The target is antirestriction protein ArdA from Streptomyces.

Target sequence: MKTIVTFAEEYGFDADAVKDFAAHWMPVVDTDRPLWGVLNSYRVMEENDIHEADTEAFMDYLALCSWDAEEAGSQFADAYHGQWESLEEYAQQTTEDRGFMPLSAEAGRRVWLTWKDVQRFCRENDLKEPEVDLATWESSYSISRNGHIFASV

Starting antibody Fv, numbered sequentially along each chain: VH: QVQLVQSGAEVKKPGSSVKVSCKASGGNFSLSAIHWVRQAPGQGLEWMGIIAPKSGKAYYNQRFKGRVTITADESTSTAYMELSSLRSEDTAVYYCARMSLEDDDGFVIRVWGQGTLVTVSS VL: DIVMTQTPLSLSVTPGQPASISCRSSQSLVDEGGDNHLHWYLQKPGQSPQLLIYEASNRESGVPDRFSGSGSGTDFTLKISRVEAEDVGVYYCMQNVQYPFTFGQGTKLEIK

Here is the predicted structure of the unmutated complex.
């Protein structure tokens, strides 16, 4: 069988690049057709301009998409939120980026502070420190075993 | 031209671990996948797992559920299989086998090592 | 897991006579490109397995032309047109379309 060479010719890919990709990633593919799964992953990454550096993240996302390469490829750019030590770390950083809601009854605007600044402010003023509600974050985000975070599909 | 040479026979006690090596010569080790297959005395062949030496990534048969670890070292063209928590039913000949990804006829195991007998007895 | 079922499990053949071994899979072994991921191996006494037939019907280099493979999907057959003494051993079919990869139980070929 020359499936890799035939596949590369059909799509206009460099056969050596496809062989190299399959040599790296085929054991990760847990589907009923691992060879075709890895080849489809290569094709979908090329078609959606997914950078080679994001291959591990894409493979983790593909698993979350039940190995549906077309779905994973089309949604990856919007779903992927980088690599993190934990969901809590991501939630903390995202809260800082979006801005904290002031506790004042009159203030409806978000403020841009660090968690440390907010915690210090709360301690200095005898206020309850804000906590990350991980249950809420887990309903909207997943984190893979490799630390890659994806928004829910 | 591709050859796989495995480490020698081992006698082990229950509960211990064994690590079998498989050295490849010829061909391109980095554009291959190495399988591990075992055969209990008088029994058939049982697939244990596969590794891509270039990435170090492996897939394991769930029947071994966390007891098997497959690794590879590109610099020495050697793959390893480690089986932990050995039991008497793990007594078998352990084969490594090579599948080339560089050939145009290539998603098939074509070359086998000579086998390594691992005997587990109390 | 894909279950591979070989029949017969044992076969005793007079030299020069044909032999036929069946392998049936619990699921189709055909990939998207139409290739059958079914392979036949022979393990001679005291030896490692050796490839005979790959992708159902392709004879491996150096394998005598008295060996042939046929079938598609879930039903596969290995045929030996004229059995010779050197053909003694255990024949295995194997699938590599789905993890875990699996083998048939083996068919032992003996000479009468």
């Amino acid at each position: 069988m020359k499936t890799i060479v035939t596949f590369a010719e059909e799509y206009g890919f460099d056969a050596d690049a496809v062989k190299d990709f399959a040599a790296h990633w085929m054991p990760v593919v847990d589907t009923d057709r691992p060879l075709w799964g890895v080849l489809n992953s290569y094709r979908v990454m090329e078609e959606n301009d997914i950078h080679e550096a994001d291959t591990e993240a894409f493979m983790d996302y593909l698993a979350l998409c039940s190995w549906d390469a077309e779905e994973a490829g089309s949604q990856f750019a919007d779903a992927y939120h980088g690599q993190w030590e934990s969901l809590e770390e991501y939630a903390q950083q995202t809260t800082e980026d979006r801005g904290f809601m002031p506790l004042s009854a009159e203030a409806g605007r978000r403020v841009w502070l660090t968690w440390k600044d907010v915690q210090r402010f709360c301690r200095e003023n005898d206020l309850k420190e804000p906590e990350v509600d991980l249950a809420t974050w887990e309903s909207s985000y997943s984190i893979s075993r490799n630390g890659h975070i994806f928004a829910s599909v | 031209q591709v050859q796989l040479v495995q480490s020698g026979a081992e006698v082990k006690k229950p509960g211990s671990s064994v690590k079998v090596s498989c050295k490849a010569s010829g061909g391109n080790f980095s554009l291959s996948a190495i399988h591990w297959v075992r055969q209990a005395p008088g029994q058939g062949l049982e697939w244990m797992g596969i590794i891509a030496p270039k990435s170090g990534k492996a897939y394991y048969n769930q029947r071994f559920k966390g007891r098997v670890t497959i690794t590879a070292d590109e610099s020495t063209s050697t793959a390893y299989m480690e089986l932990s928590s050995l039991r008497s039913e793990d007594t078998a000949v352990y084969y490594c086998a090579r599948m080339s990804l560089e050939d145009d006829d290539g998603f098939v195991i074509r070359v086998w090592g000579q086998g390594t007998l691992v005997t587990v007895s109390s | 897991d894909i279950v591979m079922t070989q029949t017969p499990l044992s076969l005793s053949v007079t030299p020069g006579q044909p032999a036929s071994i069946s392998c049936r899979s619990s699921q189709s072994l055909v990939d998207e490109g139409g290739d059958n991921h079914l392979h036949w191996y022979l393990q001679k006494p005291g030896q490692s397995p050796q490839l005979l037939i790959y992708e159902a019907s392709n004879r491996e280099s150096g394998v005598p032309d008295r060996f042939s493979g046929s079938g598609s999907g879930t039903d596969f057959t290995l045929k030996i047109s004229r059995v010779e003494a050197e053909d003694v051993g255990v024949y295995y079919c194997m699938q590599n379309v789905q993890y875990p990869f699996t083998f048939g139980q083996g068919t032992k070929l003996e000479i009468k």

Structures and outcomes alike are computed rather than measured, with each effect taken from a comparison of predicted interface scores.

The first candidate is VH S55D, which replaces a CDR-H2 serine that rests against target H24 and hydrogen-bonds to its backbone. Predicted affinity falls, so the starting design remains the running best. No reliable pose emerges, but aspartate may be a poor substitute because it adds charge and cannot donate a hydrogen bond as serine can.

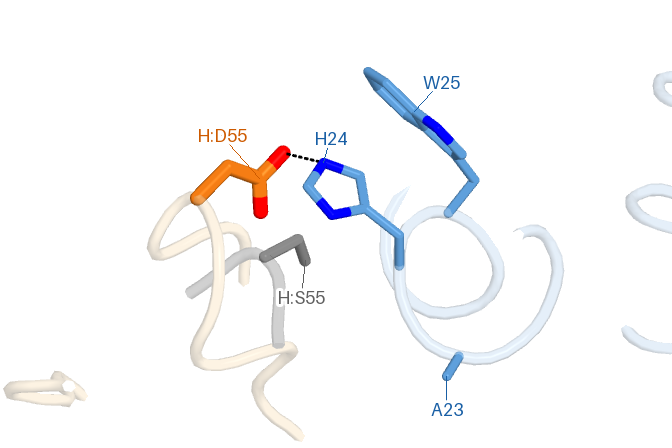
VH S55D beside target A23, H24 and W25, with the old side chain in gray, the new one in orange and the target's residues in blue. Only one of the repeated predictions is pictured each time, with dashes for its possible hydrogen bonds; only those that persist from model to model count as bonds in the text.

VH K54Y+D104Q changes two charged residues. The lysine forms a salt bridge with target D20 and touches H24, while the aspartate lies against target K2 and V5. The pair is predicted to bind more weakly. Its placement is too uncertain to show new contacts; lost charge pairing is plausible, though neither mutation can be singled out.

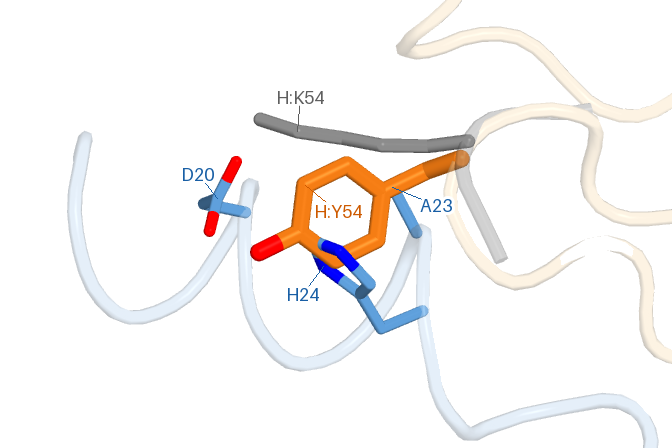
VH K54Y laid onto the earlier design's pose, near target D20, A23 and H24.

In CDR-L1, VL E32P swaps out a glutamate that leans on target W36. Predicted affinity rises sharply, and this becomes the running best. Proline keeps that contact and adds target R33. Its compact ring probably fits well against these large side chains, and it may also steady the loop.

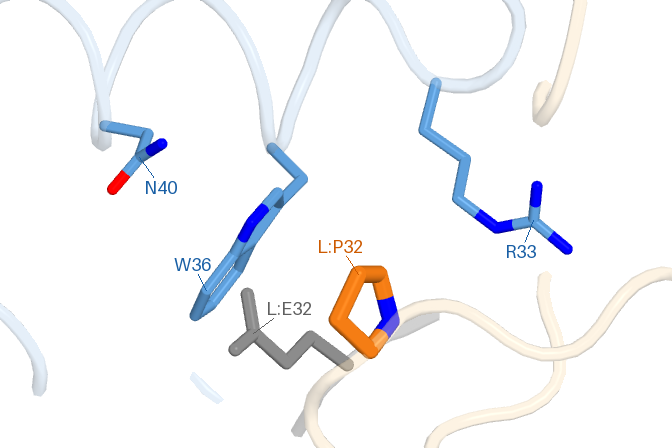
VL E32P with target R33, W36 and N40.

VH K57F alters a CDR-H2 lysine lying against target W25 and V28. The mutation is expected to enhance affinity and is carried forward with VL E32P. Phenylalanine retains both neighbors and also reaches target H24 and P27, suggesting that a broad ring covers this largely nonpolar patch more fully.

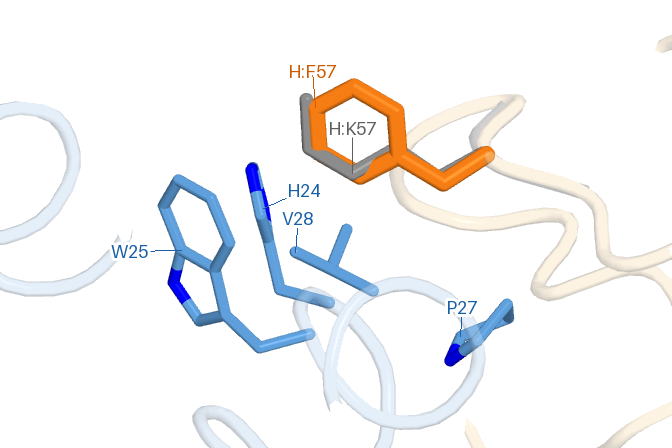
VH K57F among target H24, W25, P27 and V28.

VH F107Y adds a hydroxyl to a CDR-H3 ring that, in the running best, nestles against target I4, L35 and L39. The calculation disfavors it. Tyrosine still touches target L35 but trades the other two for M1 and M26. The polar tip may be unwelcome among those hydrophobic side chains, forcing the ring to settle differently.

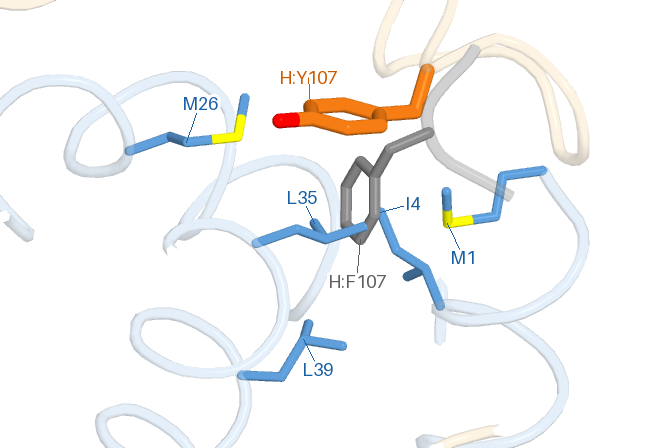
VH F107Y with target M1, I4, M26, L35 and L39.

Next comes VH F57Y + VL V97A. The phenylalanine covers target H24, W25, P27 and V28, and the valine touches target R33. Predicted affinity is essentially unchanged, and the running best stands. Both replacements keep the same partners, so these sites appear to tolerate an extra hydroxyl and a shorter side chain, at least together.

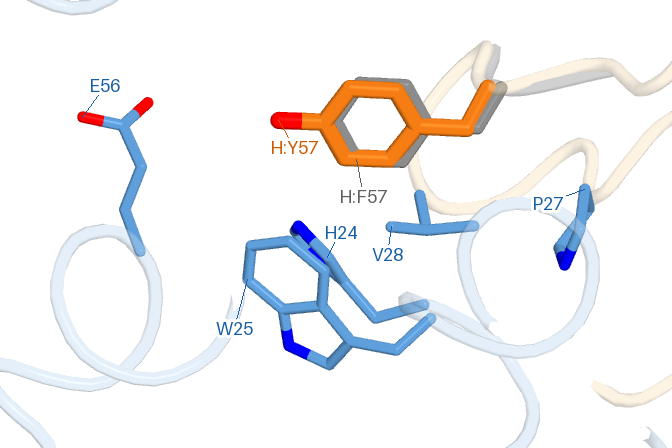
VH F57Y near target H24, W25, P27, V28 and E56.

VH A52V+S55N enlarges two small CDR-H2 residues: the alanine against target P27 and the serine bonded to the backbone of target H24. This candidate is predicted to bind far more weakly. It has no dependable pose, so crowding where the loop approaches the target is only a guess, and either mutation could be responsible.

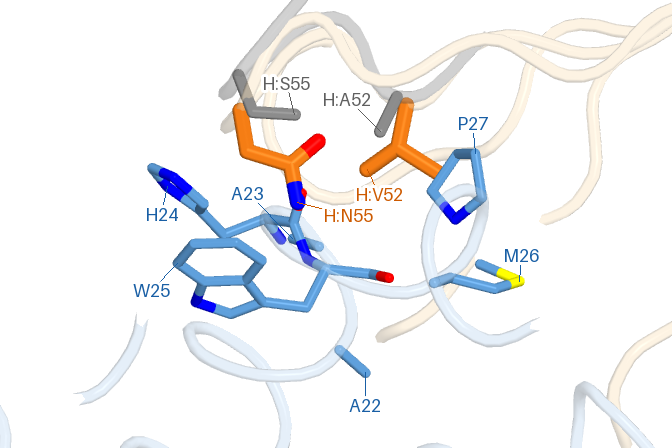
VH A52V+S55N laid onto the earlier design's pose, beside target residues A22 through P27.

VH A52S+F107L changes the same alanine beside target P27, along with the phenylalanine that meets target I4, L35 and L39. The result is inferior by the score. Serine keeps its neighbor and adds a hydrogen bond to the backbone of target A23, while leucine touches target M1 and L35. The new bond may not repay the loss of aromatic packing, although the two effects cannot be separated.

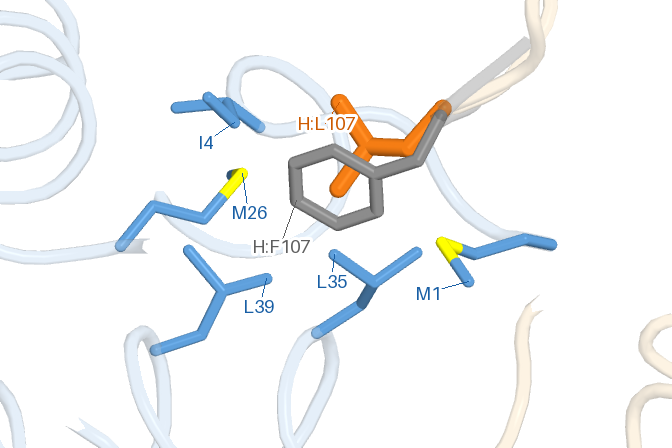
VH F107L with target M1, I4, M26, L35 and L39.

With VH M99W, tryptophan replaces a CDR-H3 methionine in contact with target M26. Predicted affinity falls steeply. Tryptophan still meets that residue, but VH L101 loses its own contact with it, VH F107 leaves target L39, and VH D104 rearranges its hydrogen bonds. The rigid, bulky ring probably disturbs the fit of the surrounding loop.

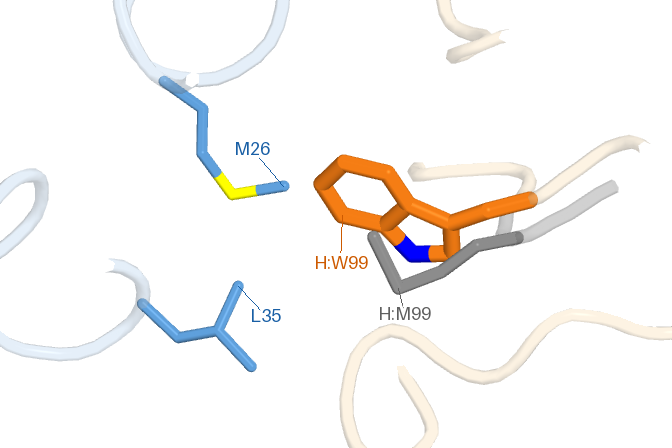
VH M99W beside target M26 and L35.

VH A33L + VL H37K changes an alanine that only grazes target M26 and a histidine that just brushes target L35. The calculation favors the pair, and both mutations join the running best. Leucine sits against target A23 and M26, and lysine hydrogen-bonds to target T3. Filling space beside the helix and adding a polar bond could each help, even though VH K54 loses its salt bridge to target D20.

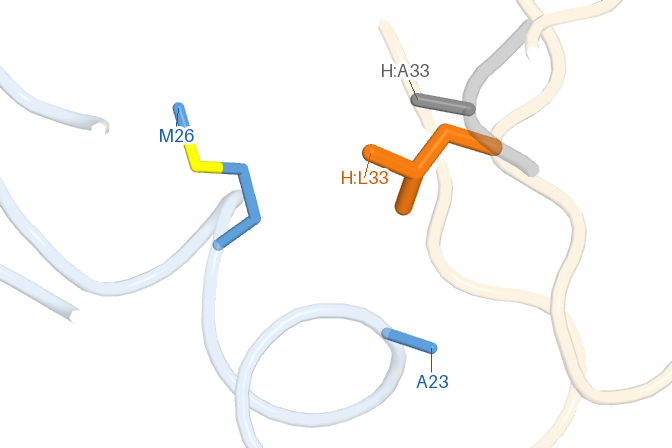
VH A33L beside target A23 and M26.

VH S55I+D104E replaces the serine bonded to the backbone of target H24 and an aspartate that now touches target K2 and V5 and forms a salt bridge with K19. The combination is expected to reduce affinity. Isoleucine contacts target H24 and W25 without the hydrogen bond, and glutamate retains only target V5. Losing either polar interaction could explain the drop; keeping the negative charge does not preserve the salt bridge here.

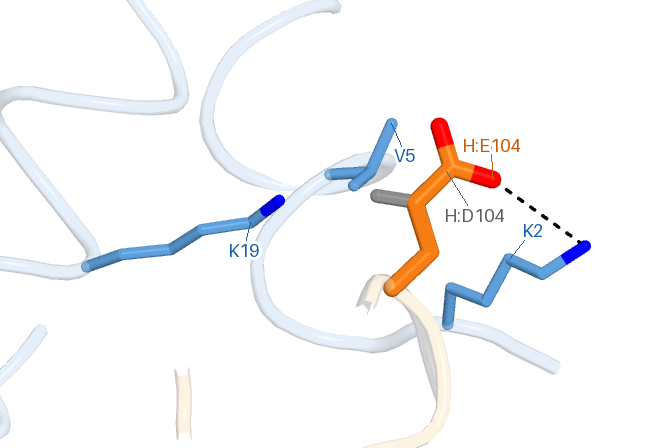
VH D104E with target K2, V5 and K19.

In CDR-L3, VL V97I lengthens the valine next to target R33. The score shows no clear difference, so valine stays. Isoleucine touches the same arginine, while VL S28, V30 and P32 lose their contacts with it. Those losses do not explain the level result.

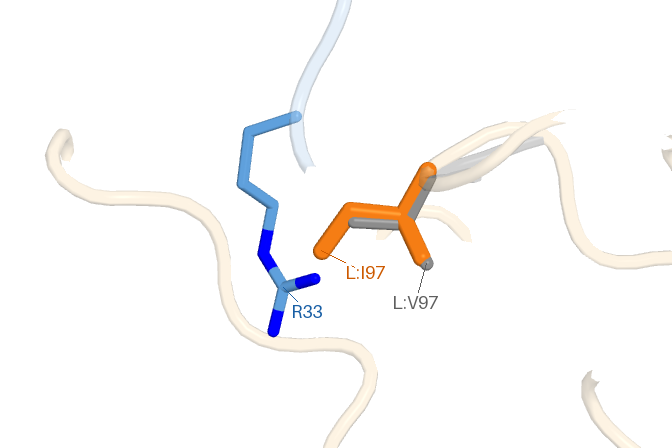
VL V97I next to target R33.

VH K54I+F57K removes a lysine touching target H24 and restores lysine in place of the ring on target W25, P27 and V28. Predicted affinity holds about steady, and neither mutation is kept. Isoleucine maintains the contact with target H24, while the restored lysine meets target W25 and V28 and forms a salt bridge with E56. That bridge, absent in the starting design, may offset the lost ring, or the isoleucine may compensate.

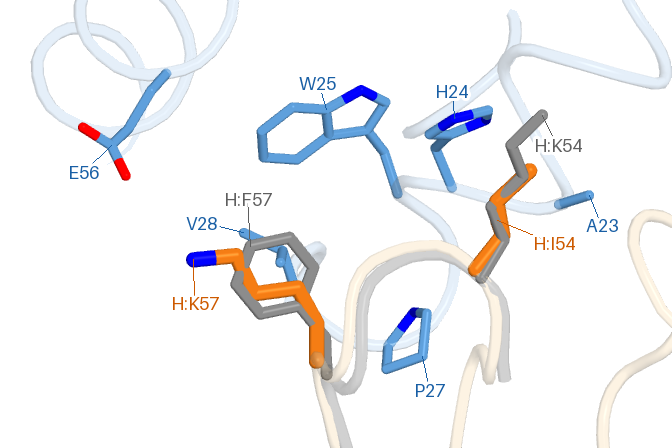
VH K54I+F57K with target H24, W25, P27, V28 and E56.

VH D105F puts an aromatic ring where an aspartate scarcely reaches target K2. The calculation has no real preference, leaving the running best as it is. Phenylalanine makes fuller contact with that lysine. Elsewhere, VH K54 regains its salt bridge to target D20 as VH D104 loses its bridge to target K19, so gains and losses may cancel.

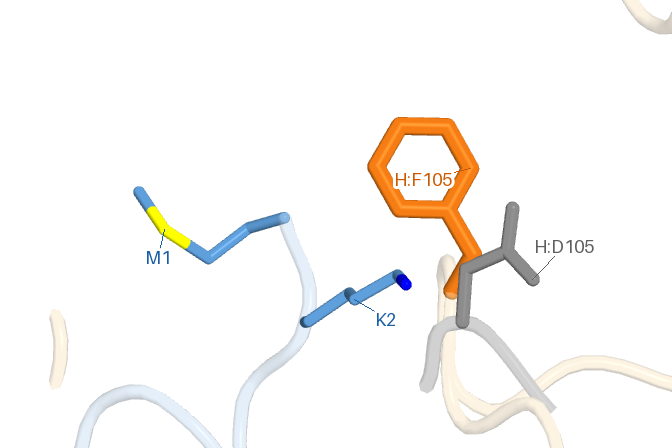
VH D105F near target M1 and K2.

VH L33M + VL K37V changes the leucine against target A23 and M26 and the lysine bonded to target T3. This candidate is predicted to bind more weakly. Methionine contacts target M26 and P27 but not A23, and valine finds no lasting partner on the target. The missing hydrogen bond, the shifted packing or both are likely causes.

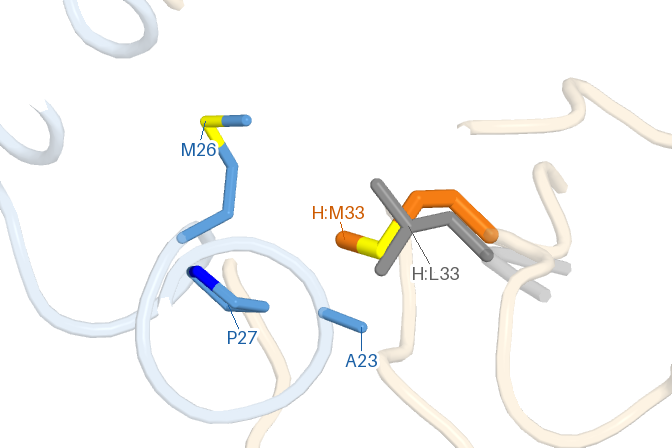
VH L33M with target A23, M26 and P27.

VL G33M+Y99V replaces a glycine that skims target W36 and a tyrosine that lies against target P34 and hydrogen-bonds to the backbone of M26. The pair is far inferior by the score. Methionine reaches target F7 and W36, while valine touches target D32 and P34 and makes a backbone hydrogen bond with the former. Losing tyrosine's reach to target M26 may outweigh these additions, though replacing glycine could also strain CDR-L1.

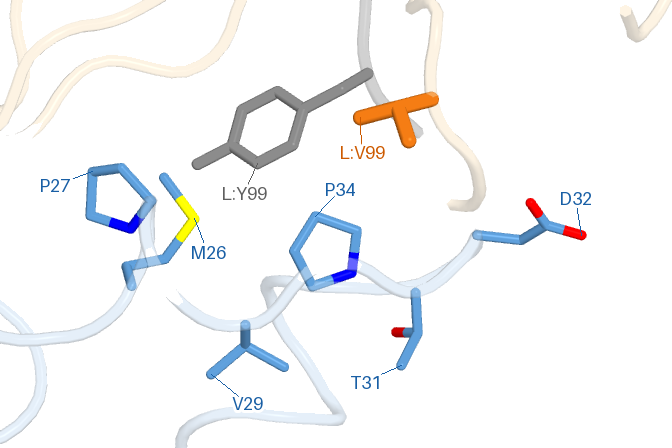
VL Y99V with target M26, P27, D32 and P34.

The best design overall carries VH A33L+K57F and VL E32P+H37K. It is predicted to bind far more tightly than the starting design, and its interface is modelled with confidence.

Final sequence: VH: QVQLVQSGAEVKKPGSSVKVSCKASGGNFSLSLIHWVRQAPGQGLEWMGIIAPKSGFAYYNQRFKGRVTITADESTSTAYMELSSLRSEDTAVYYCARMSLEDDDGFVIRVWGQGTLVTVSS VL: DIVMTQTPLSLSVTPGQPASISCRSSQSLVDPGGDNKLHWYLQKPGQSPQLLIYEASNRESGVPDRFSGSGSGTDFTLKISRVEAEDVGVYYCMQNVQYPFTFGQGTKLEIK

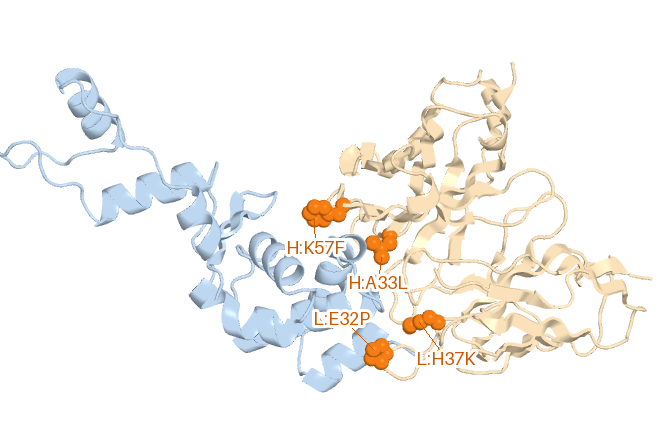
The whole final complex, with the target in pale blue, the binder in pale orange and the side chains that differ from the start as orange spheres.

The predictions favor a binder that covers the target's helical stretch from A22 to V28 with closely fitted nonpolar side chains. An aromatic ring at VH 57 suits target W25, P27 and V28, although lysine does about as well when paired with VH K54I. Leucine at VH 33 meets target A23 and M26, and phenylalanine at VH 107 spans target M26 and L35. Around target R33 and W36, proline at VL 32 is strongly favored over glutamate.

Well-placed polar groups complete the modelled interface. VH S55 and VL Y99 bond to the target's backbone at H24 and M26, and VH D104 pairs with target K19. VL K37 reaches target T3, though its benefit is seen only together with VH L33. There appears to be more freedom at VL 97 and VH 105.

The calculations argue against tryptophan at VH 99, tyrosine at VH 107 and aspartate at VH 55. Paired mutations also suggest keeping VH 52 and 55 small and leaving VH D104, VL G33 and VL Y99 in place. Extra bulk seems most useful where it fills open space and preserves the hydrogen bonds to the target's backbone.